User: What surface does this minibinder cover on its target, a GDSL-type esterase/lipase family protein from Acinetobacter baumannii?

The target sequence is: MFEFAKYYNSLNKADKILVAIGINDFIFNRTSKEIIENYEKIFELLPKDKKVFINSVLPVTYQYTENSDKITIKQIVELNHELKKFCSLKPNCEFINSYGLFADSAGFLKKSYDTGDGIHLNTEGYNLLIKILKVKIN

The starting binder is: NSKDRRPYILIFSVRFKETGFSLMVLVIFKNKEAAEFVREQLKKFGEKSEEVEIEFIGDFYLLN

The predicted pose of the binder on its target:
Amino acid sequence: MFEFAKYYNSLNKADKILVAIGINDFIFNRTSKEIIENYEKIFELLPKDKKVFINSVLPVTYQYTENSDKITIKQIVELNHELKKFCSLKPNCEFINSYGLFADSAGFLKKSYDTGDGIHLNTEGYNLLIKILKVKIN
Amino acid sequence: NSKDRRPYILIFSVRFKETGFSLMVLVIFKNKEAAEFVREQLKKFGEKSEEVEIEFIGDFYLLN
Repeated sequence: MFEFAKYYNSLNKADKILVAIGINDFIFNRTSKEIIENYEKIFELLPKDKKVFINSVLPVTYQYTENSDKITIKQIVELNHELKKFCSLKPNCEFINSYGLFADSAGFLKKSYDTGDGIHLNTEGYNLLIKILKVKIN
Repeated sequence: NSKDRRPYILIFSVRFKETGFSLMVLVIFKNKEAAEFVREQLKKFGEKSEEVEIEFIGDFYLLN
């Protein structure tokens, strides 16, 4: 039994669908090509007639980039370019460029939205995300 | 010491309380452990949010 079949009806009942990377550690040791391939697989699971949004990958803090060496702002910006391109090739996809609203002037996640580990949103970060989504999906 | 790199999907709904508009969200994680961590963060957020209700729908490994 495919696990997806359990959820297809729920997907059809929603007004719209959003696809996103949950946290930036997903891009760790993955090429943009591998990440796009995962988005292809996700899109194969979705109802074909439903409006789908792709949210941009969010920034990480400056401290995270200095301490881990694993994810750079350049990688995230390049991935968002590829995700926007991917979405433009899908008939019912719209890309939400939320990155800049979370970022400071240098392109890093503002500390006010960080739980303290440099990659997870706190409550204020989730509040901002909800406000962005409310504006963009209606 | 296994490092699980199997992409994992969490599915949940976001319902905007003001309008009743619903958004189904699929998020991809590097593995199940990452998804479980964020699920707990989202649960806490949803319990306190005045703007949205969050309902967890399901979760699974992304398959070829």

Advisor: It covers an exposed target strand and the helices on either side. The binder's second strand pairs with the target backbone from D15 to G22. On one side its sheet meets target Y7 and I42, and on the other its helix lies against target H120, Y126 and I130. All the structures and changes in binding discussed here come from computation, not measurement.

User: How does the binder fare with I11L, N31K and A34D together?

Advisor: It ranks far worse than the start, which remains the running best. Binder I11, in the first strand, rests against target Y7, a contact leucine does not keep. Loop position 31 has no lasting contact either way. In the binder's helix, A34 grazes target I23 and D25, whereas D34 meets target K13 in a different pose. No single substitution can be blamed.

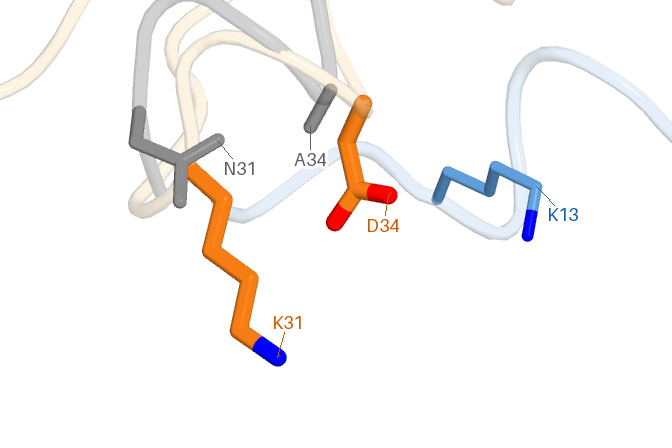
Binder A34D and N31K with target K13, the old binder overlaid on the new pose; old side chains are gray, new ones orange and target residues blue. Throughout, dashed lines are the polar contacts of just the one model drawn; the text counts only contacts that most of the models share.

User: What about S22R, Q41H and G58W?

Advisor: These are predicted to weaken binding greatly, so the start stays. Binder S22, on the pairing strand, hydrogen-bonds to target D15 through backbone and side chain, and arginine keeps none of this. Binder helix position 41 and third-strand position 58 lose their faint contacts, and the pose shifts. Losing the D15 bonds is one plausible cause.

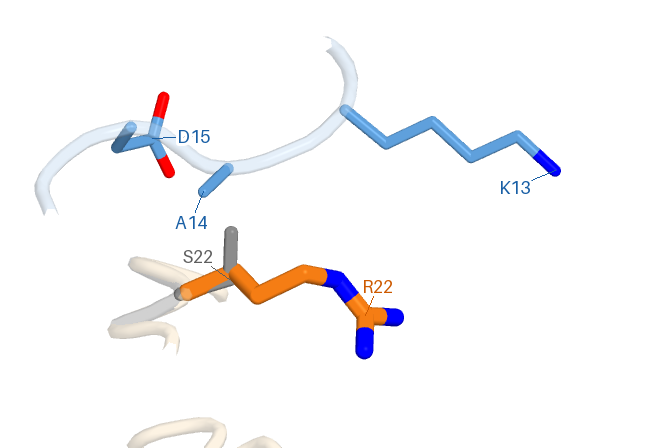
Binder S22R with target K13, A14 and D15.

User: And Q41F alone?

Advisor: It is predicted to improve binding greatly and becomes the running best. Glutamine only brushes target T115, L121 and Y126, while phenylalanine settles against target N122, T123 and Y126. The ring probably buries more surface beside the tyrosine. Elsewhere, binder R5 gains a salt bridge to target E34, and binder F29 and V38 reach target I23.

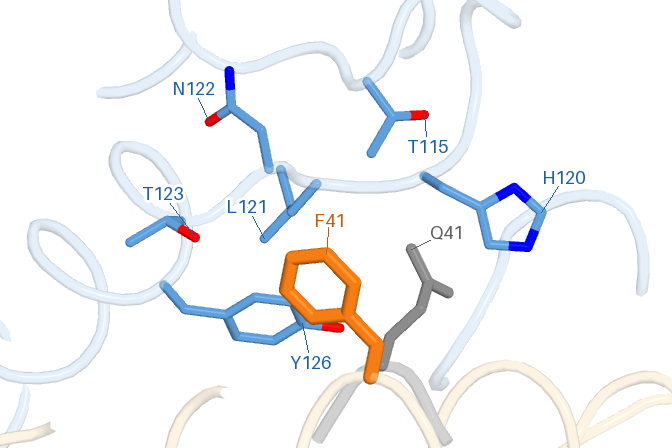
Binder Q41F with target T115, H120, L121, N122, T123 and Y126.

User: With F41 in place, what do P7Y, M24W and F60L do?

Advisor: The variant ranks far worse and is dropped. In the running best, binder P7, in a loop, touches target F26 and N38; binder M24, on the pairing strand, touches target S10, L11 and A14; and binder F60, in the third strand, touches target F4, Y7 and L45. The variant cannot be placed reliably, so its contacts are unknown. Crowding by the new rings is only a guess.

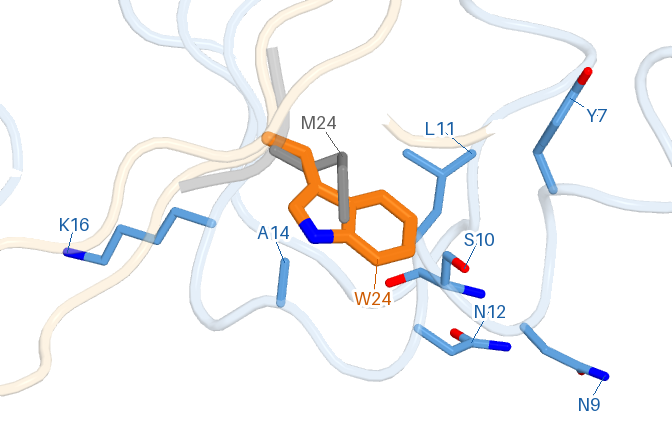
Binder M24W overlaid on the earlier design's pose, with target residues including S10, L11 and A14.

User: How does G58E compare with the running best?

Advisor: A large weakening of binding is predicted, so glycine stays. Binder G58 skims target Y7, while glutamate lies against it and forms a salt bridge with target K6. However, binder R5, P7 and F16 lose contacts with target N29, N38 and I137, respectively. A side chain here may disturb the sheet's fit, which would also agree with the G58W result.

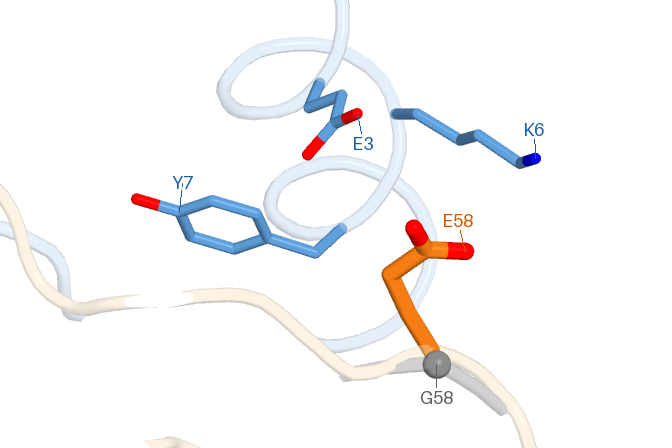
Binder G58E with target E3, K6 and Y7.

User: What happens with L26I, F41M and L63K?

Advisor: Predicted binding is essentially unchanged, and the running best stands. Binder I26 keeps the backbone bonds to target L18 and A20 but trades target L46 for F4, L11 and I42, still hydrophobic neighbours. Binder M41 leaves the ring's partners for target H120, and loop position 63 stays peripheral. Each substitution may be tolerated, or gains may offset losses.

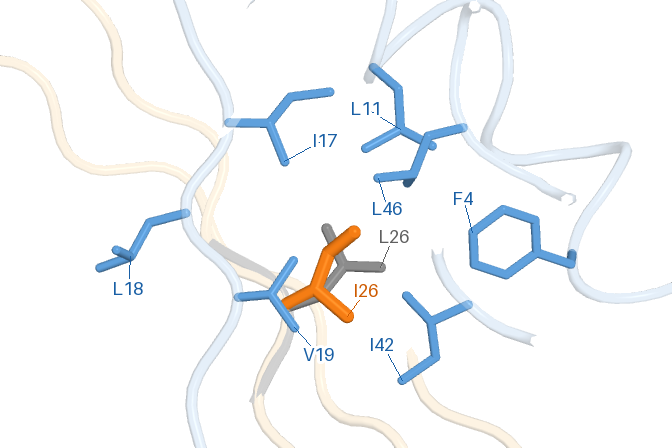
Binder L26I with target residues including F4, L11, I42 and L46.

User: What does I11Y do?

Advisor: It is predicted to impair binding severely and is not kept. Binder I11 nestles against target F4 and Y7, but tyrosine only grazes target Y126 in a shifted pose, and binder S22 loses backbone bonds to target D15. Since the leucine variant also loses Y7, isoleucine's particular branched shape may matter.

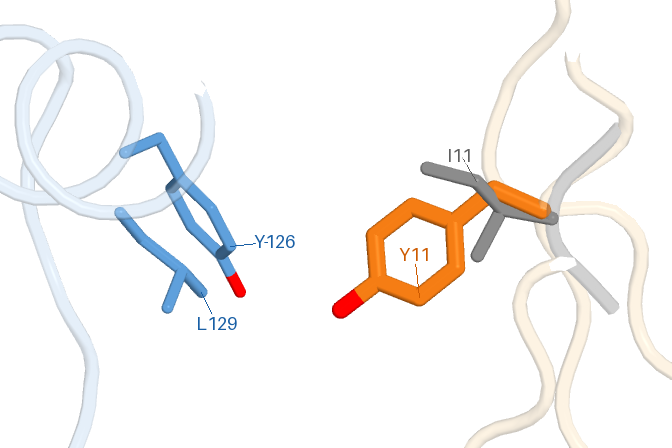
Binder I11Y with target Y126 and L129, the old binder overlaid on the new pose.

User: And I57P, in the binder's third strand?

Advisor: It ranks worse, so isoleucine stays. Proline contacts target Y7 more fully than isoleucine, which just brushes target Y7 and S10. But binder F60 loses target F4 and Y7, and binder M24 loses target A14, despite new contacts from binder Y61 and L63. Proline lacks a backbone NH and may distort the strand here.

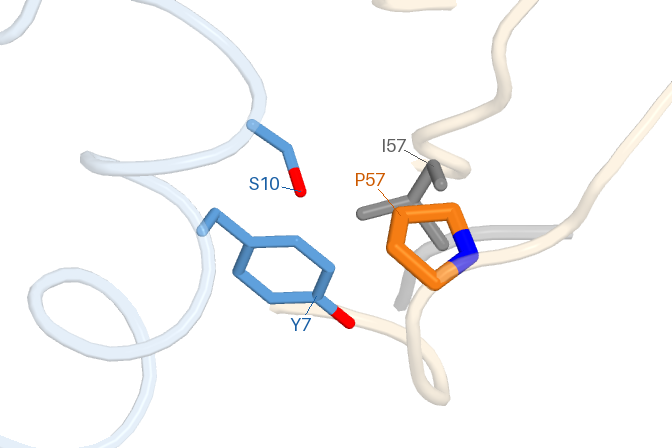
Binder I57P with target Y7 and S10.

User: How do M24Q, F29Y and L62A fare?

Advisor: Together they are predicted to weaken binding sharply, and none is kept. Binder Q24 retains the strand pairing and hydrogen-bonds to target S10, but loses target A14. At the end of that strand, binder Y29 keeps target G22 but loses I23. In the terminal loop, alanine gives up binder L62's contacts with target N38, K41 and I42. Binder R5 also loses its salt bridge, and these effects cannot be separated.

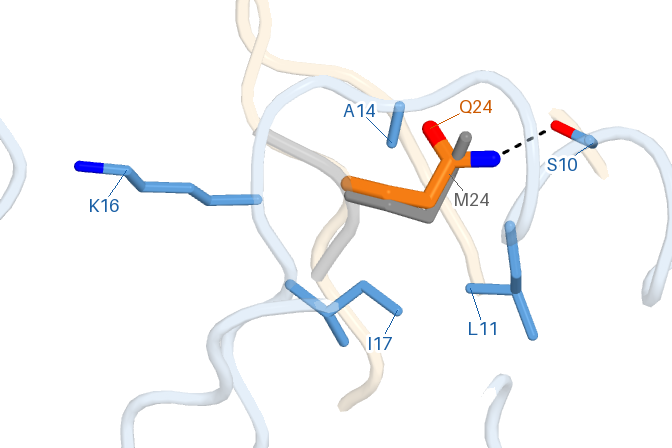
Binder M24Q with target S10, L11, A14, K16 and I17.

User: What about F29W, F60L and N64W?

Advisor: The ranking is about level, leaving the running best in place. Binder W29 covers target G22 and I23 as phenylalanine does. Binder L60 keeps target F4 and Y7 but loses L45, and terminal position 64 still only skims target K41. This suggests that F60L is not the main problem in its earlier combination.

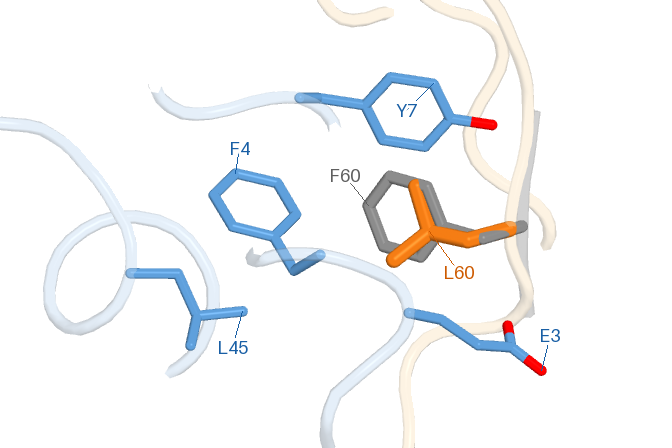
Binder F60L with target E3, F4, Y7 and L45.

User: How does R5L, in the binder's opening loop, turn out?

Advisor: It is predicted to impair binding, so arginine stays. Leucine keeps the backbone bond to target R30 but loses the salt bridge to target E34 and the hydrogen bond to target N29's backbone. Those apparently outweigh any repulsion between arginine and target R30.

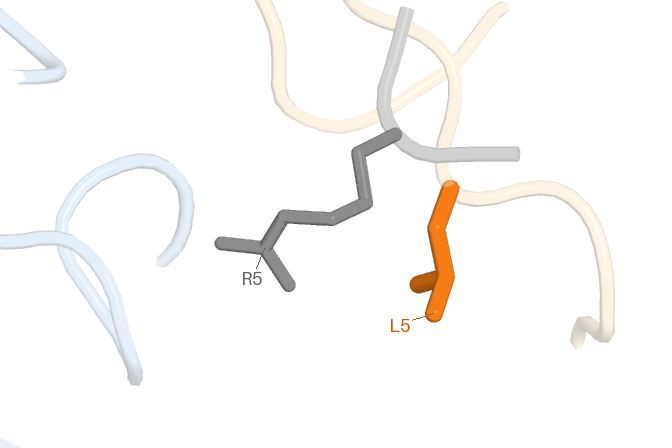
Binder R5L, the old binder overlaid on the new pose, with no target residue near enough to draw.

User: And F21L, V27Q and D59P?

Advisor: This combination is predicted to strengthen binding and becomes the running best. On the pairing strand, binder L21 keeps target D15 and I137 but loses K16, while binder Q27 sits against target G22, which valine only grazes. In the third strand, binder P59 preserves the backbone bond to target Y7. Binder F16 also gains target L133. These modest changes do not reveal which substitution helps.

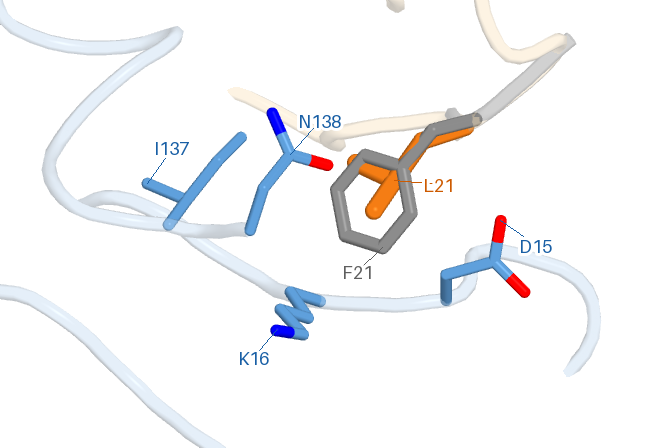
Binder F21L with target D15, K16, I137 and N138.

User: From there, what do L23N, Q27R and L63I do?

Advisor: They rank far worse and are discarded. Binder L23, on the pairing strand, lies against target K16, I17, L18 and I137, whereas asparagine touches only target L133 and I137. Binder S22 also loses bonds to target D15. Binder R27 gains a salt bridge to target D25, and binder I63 reaches target M1 and E3. A polar group in leucine's greasy site is a likely cost, though it is not isolated.

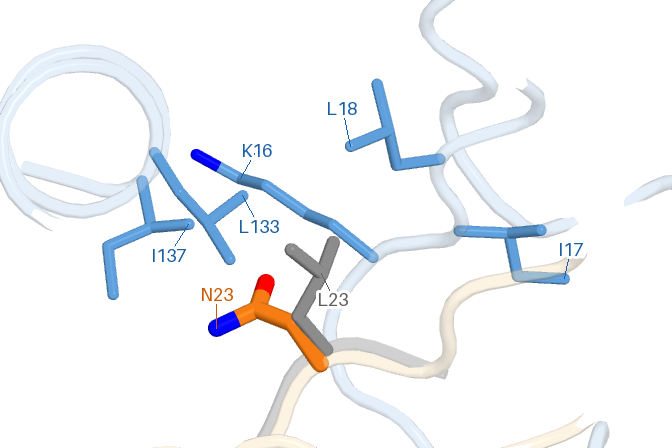
Binder L23N with target K16, I17, L18, L133 and I137.

User: What about L62K?

Advisor: No clear change in binding is predicted, and leucine stays. Lysine gives up target N38, K41 and I42, while binder I9 picks up target I42. The leucine's contacts therefore seem dispensable, making L62A a less likely cause of its combination's result.

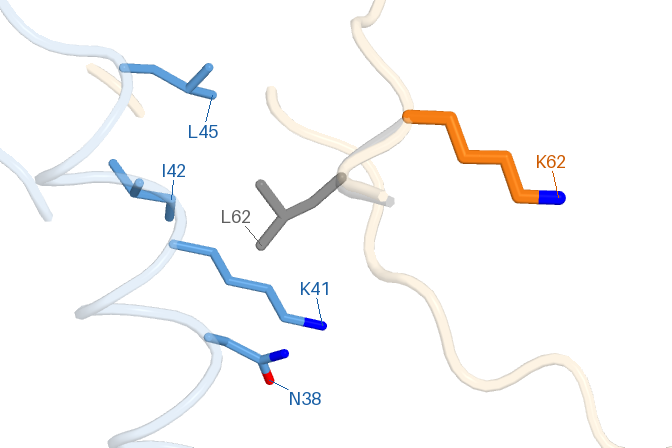
Binder L62K with target N38, K41, I42 and L45.

User: And L23V?

Advisor: It is predicted to impair binding greatly, so the running best holds. Valine keeps target I17, L18 and I137 but loses K16. Further along, binder Q27 loses target G22, and binder I28 loses target A20 and I21. Taken with the asparagine variant, this suggests the site needs leucine's length and shape as well as its hydrophobicity.

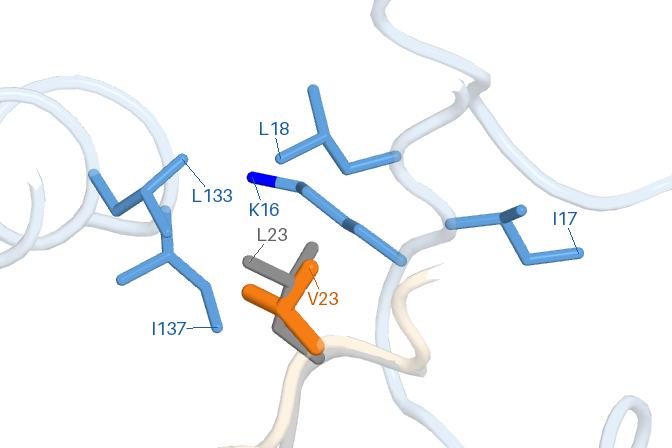
Binder L23V with target K16, I17, L18, L133 and I137.

User: How do M24A, P59E and L63P compare?

Advisor: They rank about even with the running best and are not adopted. Binder A24 loses target S10, L11 and A14 but keeps the backbone bonds to target K16 and L18. Binder E59 loses the bond to target Y7, and binder P63 just brushes target K41. At position 24, the backbone seems to matter more than methionine's side chain.

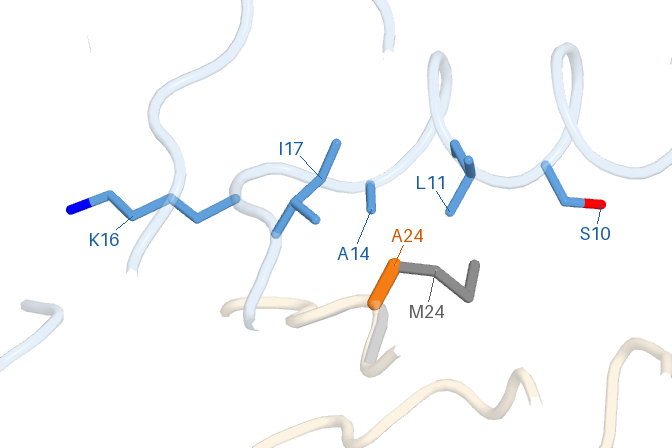
Binder M24A with target S10, L11, A14, K16 and I17.

User: Which design is best overall, and what does this target want?

Advisor: The best carries Q41F plus F21L, V27Q and D59P. It ranks far better than the start, with a confidently predicted interface.

Its sequence is: NSKDRRPYILIFSVRFKETGLSLMVLQIFKNKEAAEFVREFLKKFGEKSEEVEIEFIGPFYLLN

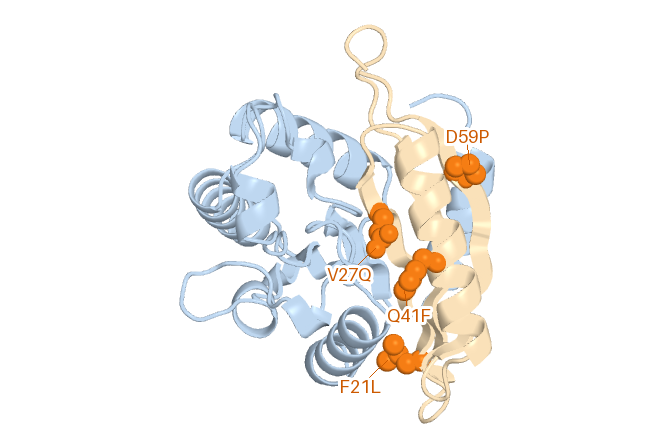
The final complex, with the target pale blue, the binder pale orange and side chains that differ from the start as orange spheres.

The predictions favor a binder strand paired with target D15 to G22, with leucine at binder position 23 against target L18 and I137, and probably serine at 22 for its bonds to target D15. They favor phenylalanine at binder 41 beside target T123 and Y126, the clearest single gain, although methionine is tolerated in one combination. Binder I11 against target Y7, glycine at binder 58 and binder R5 reaching target E34 are also preferred. Binder F16, I28 and F45 supply further hydrophobic contacts but are untested.

Binder positions 26, 29, 60 and 62 to 64 appear more forgiving, and 24 accepts alanine in combination. The predictions disfavor valine at binder 23, tyrosine at 11, leucine at 5, proline at 57 and glutamate at 58. They also caution against adding a salt bridge when the existing fit suffers for it.